# Mutating a minibinder against a Burkholderia holo-ACP synthase

The target was malonate decarboxylase holo-[acyl-carrier-protein] synthase from Burkholderia.

Target sequence: LPALADVLAVAPDAWRATLRELDALGVRCGVRGRVFGSLAWQALTGERYLSASSDLDIVFPLPAAASLAALLDGLATLDARAPMRIDGELLRDDGAGVNWRELHARLPEVAVKTAIAVELMSADAFTGGAR

Starting minibinder: SSSARKKKYAEKLENYLSFLVRVLQPERVPVVGEIVKANLRFKGISIEDFDEIAERVVEKAPEERRETAREILKAIKEVIEEQ

The predicted pose of the binder on its target:
């Protein structure tokens, strides 16, 4: 997947400050963000895929437990002032992902997306499964 | 909602792939496959939906490109199915 830092040139001008801040947030938390939606396709092809209503589709590796709250809080802060909706997934080493909003909201169960299914489990089960 | 959202994203994926099979260099297939894999997983598109999308992409391709489109889509599917 294309790294956040590598897609700045093809991103809308209005998005670039947010993308830089997202990458910096990730670095502070020991992880690097990558894109997978319309921006990733735009970076791959050079063709325009983003629209005025496009989300930013991004994935972060699940950070170390000590950094998780900081990453989620930082995502919430950036999402509130961003020119687009930040649609972010936290990704375990086994490829399972959870939307950042569910973890930030501290829902009793989160929807874990795996290669074969979507499963409901607690946030602790999701994060503890990583390490 | 999730069904309508899934259909919207499936249509977007079909459009991306329809363009890509015309221009894709073979060495880019691993990168494309990883992007497709992420979109299937996080946008709720099944491998069966991908197969249907791929059939439509081939049908829409110029006749002289159809066999090449099939080969590209097969190679992408192989990346999707890797662990």
């Amino acid at each position: 997947l294309p790294a956040l830092a590598d897609v700045l040139a093809v991103a809308p001008d209005a998005w670039r400050a947010t993308l830089r801040e997202l990458d910096a947030l990730g670095v502070r938390c020991g992880v690097r963000g990558r894109v997978f939606g319309s921006l990733a396709w735009q970076a791959l092809t050079g063709e325009r895929y983003l629209s005025a209503s496009s989300d930013l589709d991004i994935v972060f590796p699940l950070p170390a437990a000590a950094s998780l709250a900081a990453l989620l809080d930082g995502l919430a802060t950036l999402d509130a002032r961003a020119p687009m909706r930040i649609d972010g997934e936290l990704l375990r080493d086994d490829g399972a992902g959870v939307n950042w909003r569910e973890l930030h909201a501290r829902l009793p169960e989160v929807a874990v997306k795996t290669a074969i299914a979507v499963e409901l489990m607690s946030a602790d089960a999701f994060t503890g499964g990583a390490r | 909602s999730s069904s309508a959202r899934k259909k919207k994203y499936a249509e977007k994926l079909e459009n991306y792939l329809s363009f890509l099979v015309r221009v894709l260099q073979p060495e880019r297939v691993p990168v494309v496959g990883e992007i497709v894999k992420a979109n299937l997983r996080f946008k709720g598109i099944s491998i069966e939906d991908f197969d249907e999308i791929a059939e439509r992409v081939v049908e829409k391709a110029p006749e002289e490109r159809r066999e090449t489109a099939r080969e590209i889509l097969k190679a992408i599917k192989e990346v999707i199915e890797e662990q």

Every structure and binding outcome here came from computation, and none was measured.

## L20T + V32A

What L20T + V32A did to predicted binding was strengthen it, making this variant the incumbent. Leu20, in the binder's first helix, had rested on target Trp41, and Val32, in the second, on target Trp41 and Leu44. Their smaller replacements only grazed the target, while binder Leu17 now reached Trp41 and binder Leu24 reached Leu44. Trimming may have let these neighbours settle in, though neither mutation was tested alone.

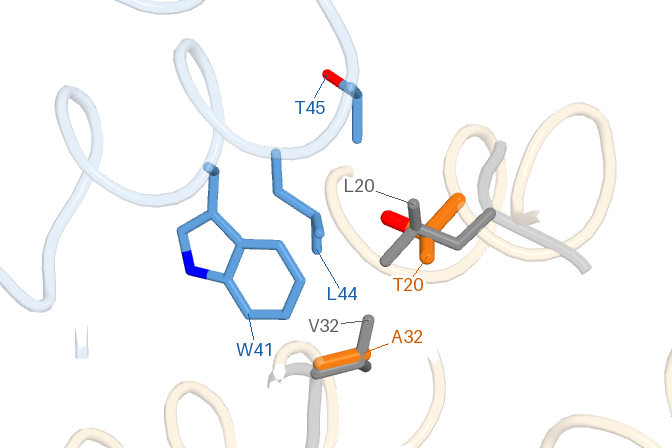
L20T + V32A near target Trp41, Leu44 and Thr45, with old side chains in gray, new ones in orange and target residues in blue. Here and below, any dashes link polar atoms that lie close in one sampled model; the text counts only contacts that most of the models share.

## Y16R + F42L

Under Y16R + F42L, the modelled interface became neither stronger nor weaker, and the incumbent stayed. Binder Arg16 kept the tyrosine's hydrogen bond to target Ser38 and its contacts with Trp41 and Tyr49. In the second helix, Leu42 still lay against target Phe36, Glu89 and Leu91, trading Val59 for Lys113. Both replacements apparently did much the same job as the originals.

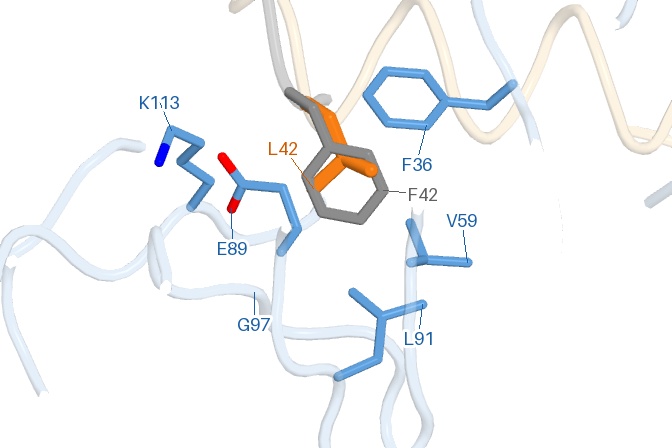
F42L beside target Phe36, Val59, Glu89, Leu91 and Lys113.

## L24F

For L24F, predicted binding was far lower, so it was dropped. Leu24, in the binder's loop between the first two helices, had leaned on target Leu44. Phenylalanine met target Trp41 and Tyr49 instead, and the binder shifted, with its Tyr16 losing hold of Ser38 and Trp41. The ring probably could not fit the leucine's place.

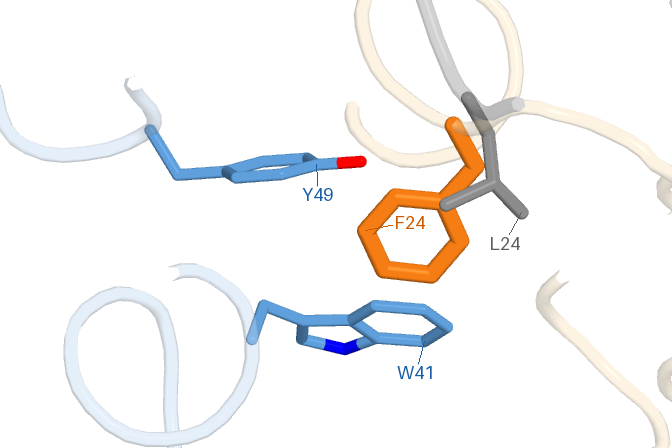
L24F near target Trp41 and Tyr49, with the old binder laid onto the new pose.

## V31E

As a result of V31E, a great deal of predicted affinity was gained, and the variant became the incumbent. Valine and glutamate at this second-helix position both touched target Leu44. The changes came elsewhere: binder Thr20 formed a hydrogen bond to target Tyr49, Phe19 moved from target Thr45 to Tyr49, and Val23 reached target Glu47, while Tyr16 lost its bond to Ser38. Glutamate suits a helix better than valine and can face water, which may have helped, but its own contacts did not explain the gain.

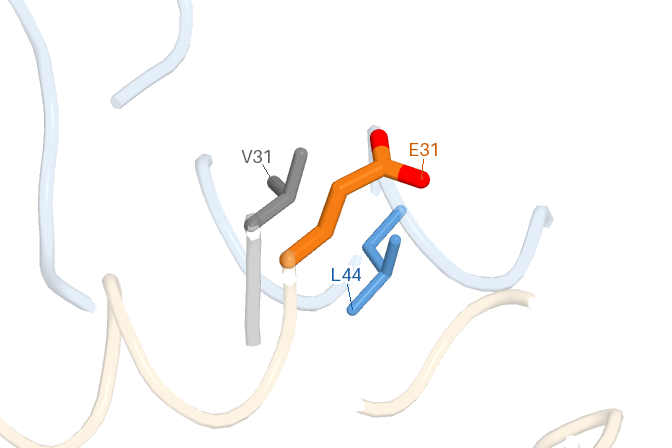
V31E next to target Leu44.

## L24P + R28H

L24P + R28H sharply weakened predicted binding and was discarded. The binder's loop proline made no lasting contact where leucine had met target Leu44. His28, in the second helix, still touched Leu44 but lacked the arginine's hydrogen bond to its backbone. Either the lost contacts or a stiffened loop could have been responsible.

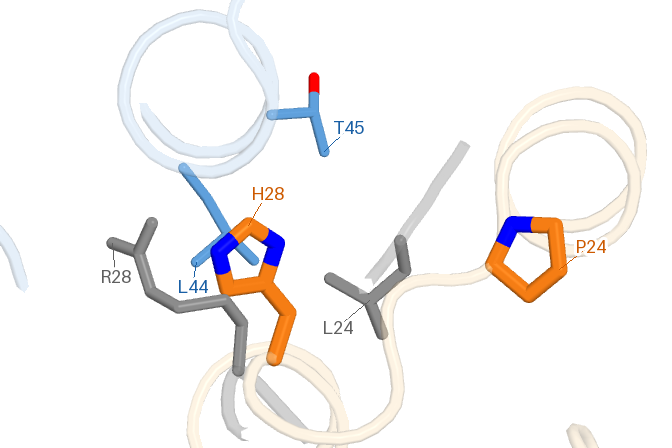
L24P + R28H near target Leu44 and Thr45.

## T20M + E31W

Under T20M + E31W, the computed interface became much weaker, and the incumbent held. Binder Met20 kept target Trp41 and added Thr45, but bonded to Tyr49 through the backbone, having no hydroxyl to offer. Binder Trp31 spread beyond target Leu44 to Pro2 and Ala43, while Ala32 lost Trp41. The extra bulk may have disturbed the fit despite reaching more of the target.

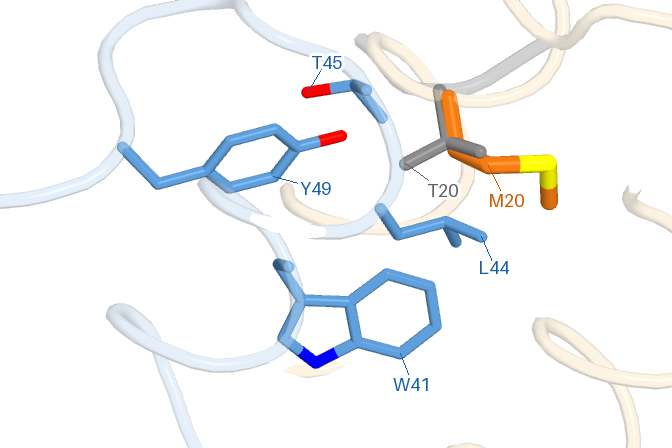
T20M among target Trp41, Leu44, Thr45 and Tyr49.

## F19N + I35L

For F19N + I35L, predicted binding was about steady, so neither was kept. Binder Asn19 retained target Glu47 and Tyr49 and formed a hydrogen bond to the latter, while Thr20 lost its own, perhaps an even exchange. In the second helix, Leu35 covered target Ala40, Trp41 and Leu44 just as the similarly sized isoleucine had.

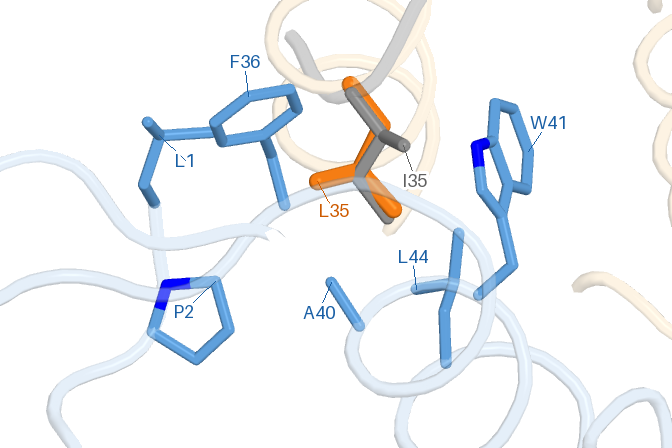
I35L near target Phe36, Ala40, Trp41 and Leu44.

## V23I + R41I

With V23I + R41I, predicted affinity was essentially neither gained nor lost, and the incumbent remained. Binder Ile23 met target Thr45 and Glu47, as valine had. Binder Ile41 gave up the arginine's hydrogen bond to the backbone of target Gly95 but kept Thr114 and Ala115 and added Lys113. That bond therefore looked dispensable.

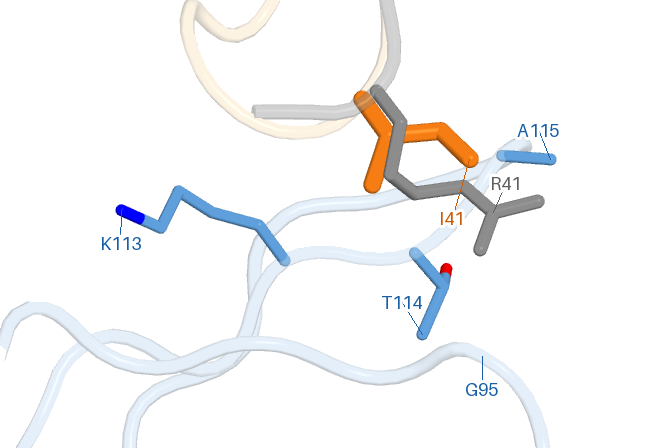
R41I near target Gly95, Lys113, Thr114 and Ala115.

## A32L

What A32L did to modelled binding was weaken it greatly, so alanine stayed. Binder Ala32 had touched target Trp41. Leucine also reached Leu44, but binder Val23 came away from target Thr45 and Glu47. Together with the earlier gain when valine was trimmed here, this suggested a tight spot where a larger side chain pushes other contacts apart.

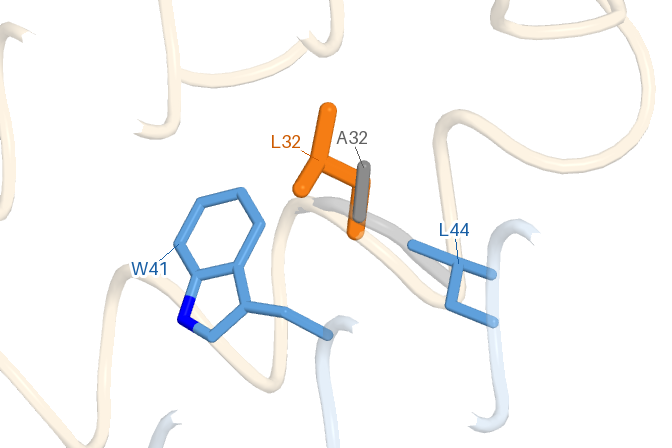
A32L against target Trp41 and Leu44.

## E34K + F42M

Under E34K + F42M, the predicted interface became far weaker, and the pair was rejected. Binder position 34 only brushed target Leu1 with either charge. Met42 kept target Phe36 and Glu89 but lost Val59 and Leu91. Flexible methionine may have filled this hydrophobic patch less well than phenylalanine or leucine, although the charge reversal could also have mattered.

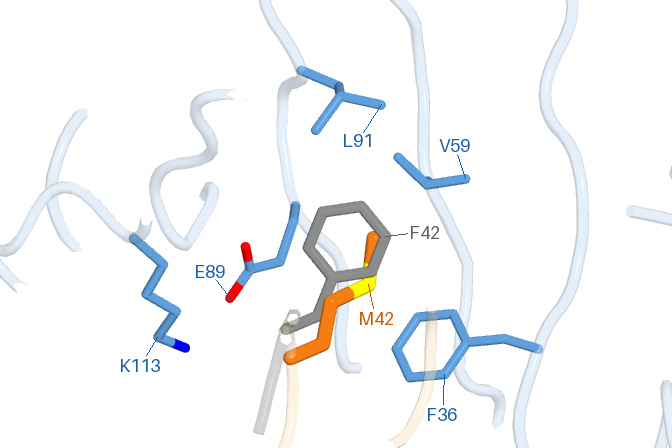
F42M near target Phe36, Val59, Glu89 and Leu91.

## E31N + A32P

For E31N + A32P, computed binding was much lower, leaving the incumbent in place. Binder Asn31 hardly reached target Leu44, and binder Leu24 and Arg28 lost it too, though Pro32 still touched target Trp41. Proline interrupts a helix's backbone hydrogen bonds and asparagine is a poor helix former, so the second helix may have been distorted.

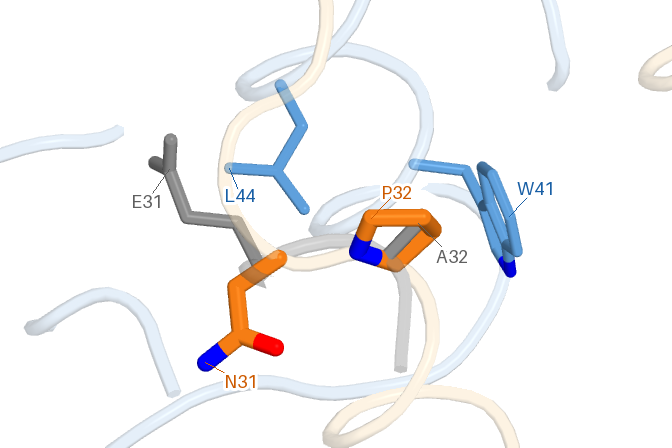
E31N + A32P beside target Trp41 and Leu44.

## L13F + L24R

As a result of L13F + L24R, much predicted affinity was lost, and neither was carried forward. Binder position 13 had no consistent target contact before or after. Arg24 left target Leu44 for a salt bridge with Glu47, and binder Thr20 lost its bond to target Tyr49. The new charge pair seemingly did not make up for these losses, though Phe13 could not be cleared of a role.

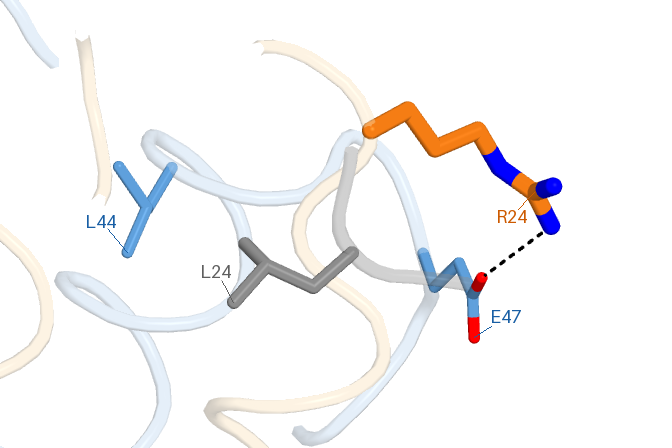
L24R near target Leu44 and Glu47.

## I35A + K43R

I35A + K43R cut predicted binding heavily and was set aside. Binder Ala35 kept target Trp41 but no longer reached Ala40 or Leu44. Binder Arg43 preserved the lysine's salt bridges to target Asp57 and Asp87 and its contact with Phe36. That made the lost hydrophobic bulk at position 35 the likelier cause.

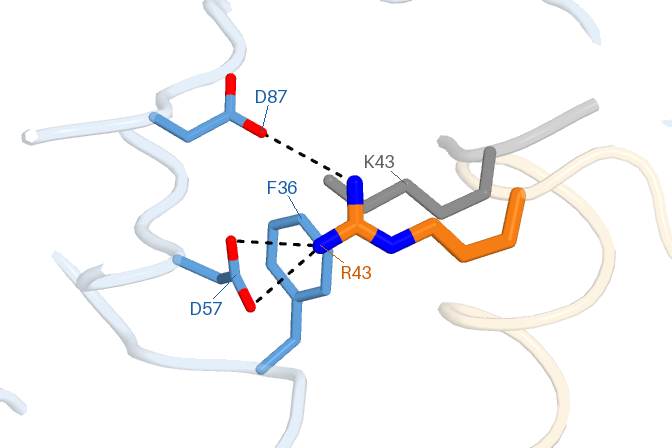
K43R with target Phe36, Asp57 and Asp87.

## Y16E + F19I

Under Y16E + F19I, the modelled interface became stronger, and this variant took over as incumbent. Binder Tyr16 had lain against target Gly37, Ser38, Trp41 and Tyr49. Glu16 stayed against both aromatic rings and formed hydrogen bonds to Trp41 and to the side chain and backbone of Ser38. Binder Ile19 kept target Glu47 and Tyr49, and binder Lys12 gained a salt bridge to target Asp57. A carboxylate is well suited to accepting such hydrogen bonds, making Glu16 a plausible contributor, though it was not isolated.

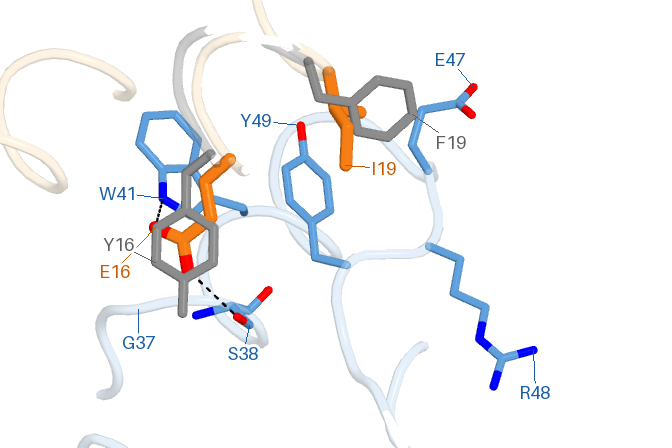
Y16E + F19I near target Ser38, Trp41, Glu47 and Tyr49.

## L24P + A32E

For L24P + A32E, predicted binding was far lower, and the incumbent stood. Binder Leu24 and Ala32 had touched target Leu44 and Trp41, respectively. The variant could not be placed reliably on the target, so its contacts were unreadable. A rigid loop residue and a larger, charged side chain in a tight spot were both plausible liabilities.

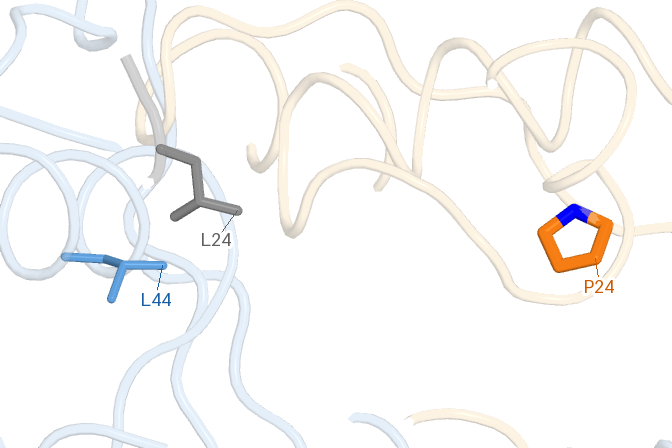
L24P near target Leu44, with the variant laid onto the earlier design's pose.

## E16A + L24F

As a result of E16A + L24F, predicted affinity was lost, and the variant was not kept. Binder Ala16 still touched target Trp41 and Tyr49 but lost the glutamate's hydrogen bonds, and the salt bridge from binder Lys12 to target Asp57 vanished. Phe24 only skimmed target Leu44. Because L24F had already fared poorly alone, the loss could not be pinned on E16A.

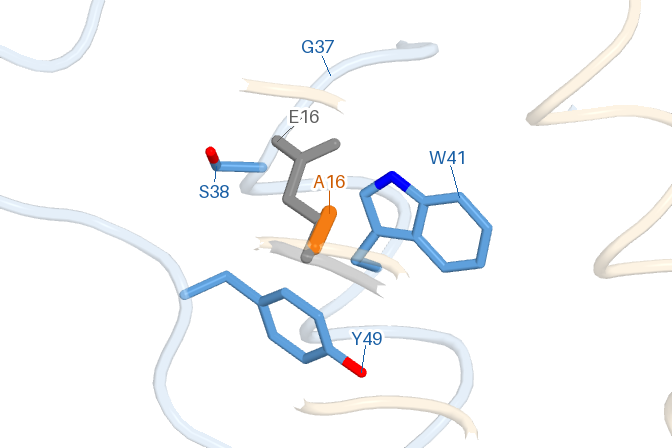
E16A near target Gly37, Ser38, Trp41 and Tyr49.

## The final design

The best design carried Y16E + F19I + L20T + V31E + V32A. It had a confidently modelled interface and was predicted to bind far better than the starting binder.

Final sequence: SSSARKKKYAEKLENELSITVRVLQPERVPEAGEIVKANLRFKGISIEDFDEIAERVVEKAPEERRETAREILKAIKEVIEEQ

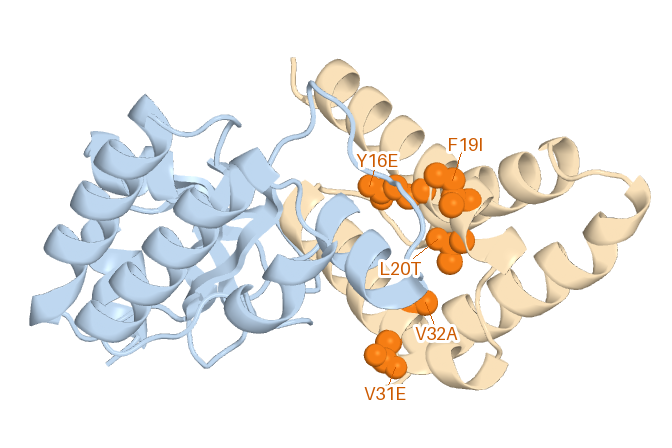
The final complex, with the target in pale blue, the binder in pale orange and the mutated side chains as orange spheres.

## What this target wants

The predictions favored a close hydrophobic fit around target Trp41 and Leu44. On the binder, that meant leucine at 24, a small alanine at 32 and isoleucine or leucine at 35, with glutamate at 31 alongside. At the polar edge, they favored binder Glu16 bonding to target Ser38 and Trp41, and Thr20 bonding to Tyr49.

Further along, the favored designs had phenylalanine at binder position 42 against target Phe36 and Leu91, with leucine apparently tolerated, and a positive charge at 43 facing target Asp57 and Asp87. Binder positions 19, 23 and 41 looked more forgiving.

The predictions argued against replacing Leu24 or enlarging position 32. Paired mutations also cast doubt on proline at 24 or 32, bulk at 20 and 31, alanine at 35 and methionine at 42. An added contact often came at the cost of others, so the fit of the whole interface was the better guide.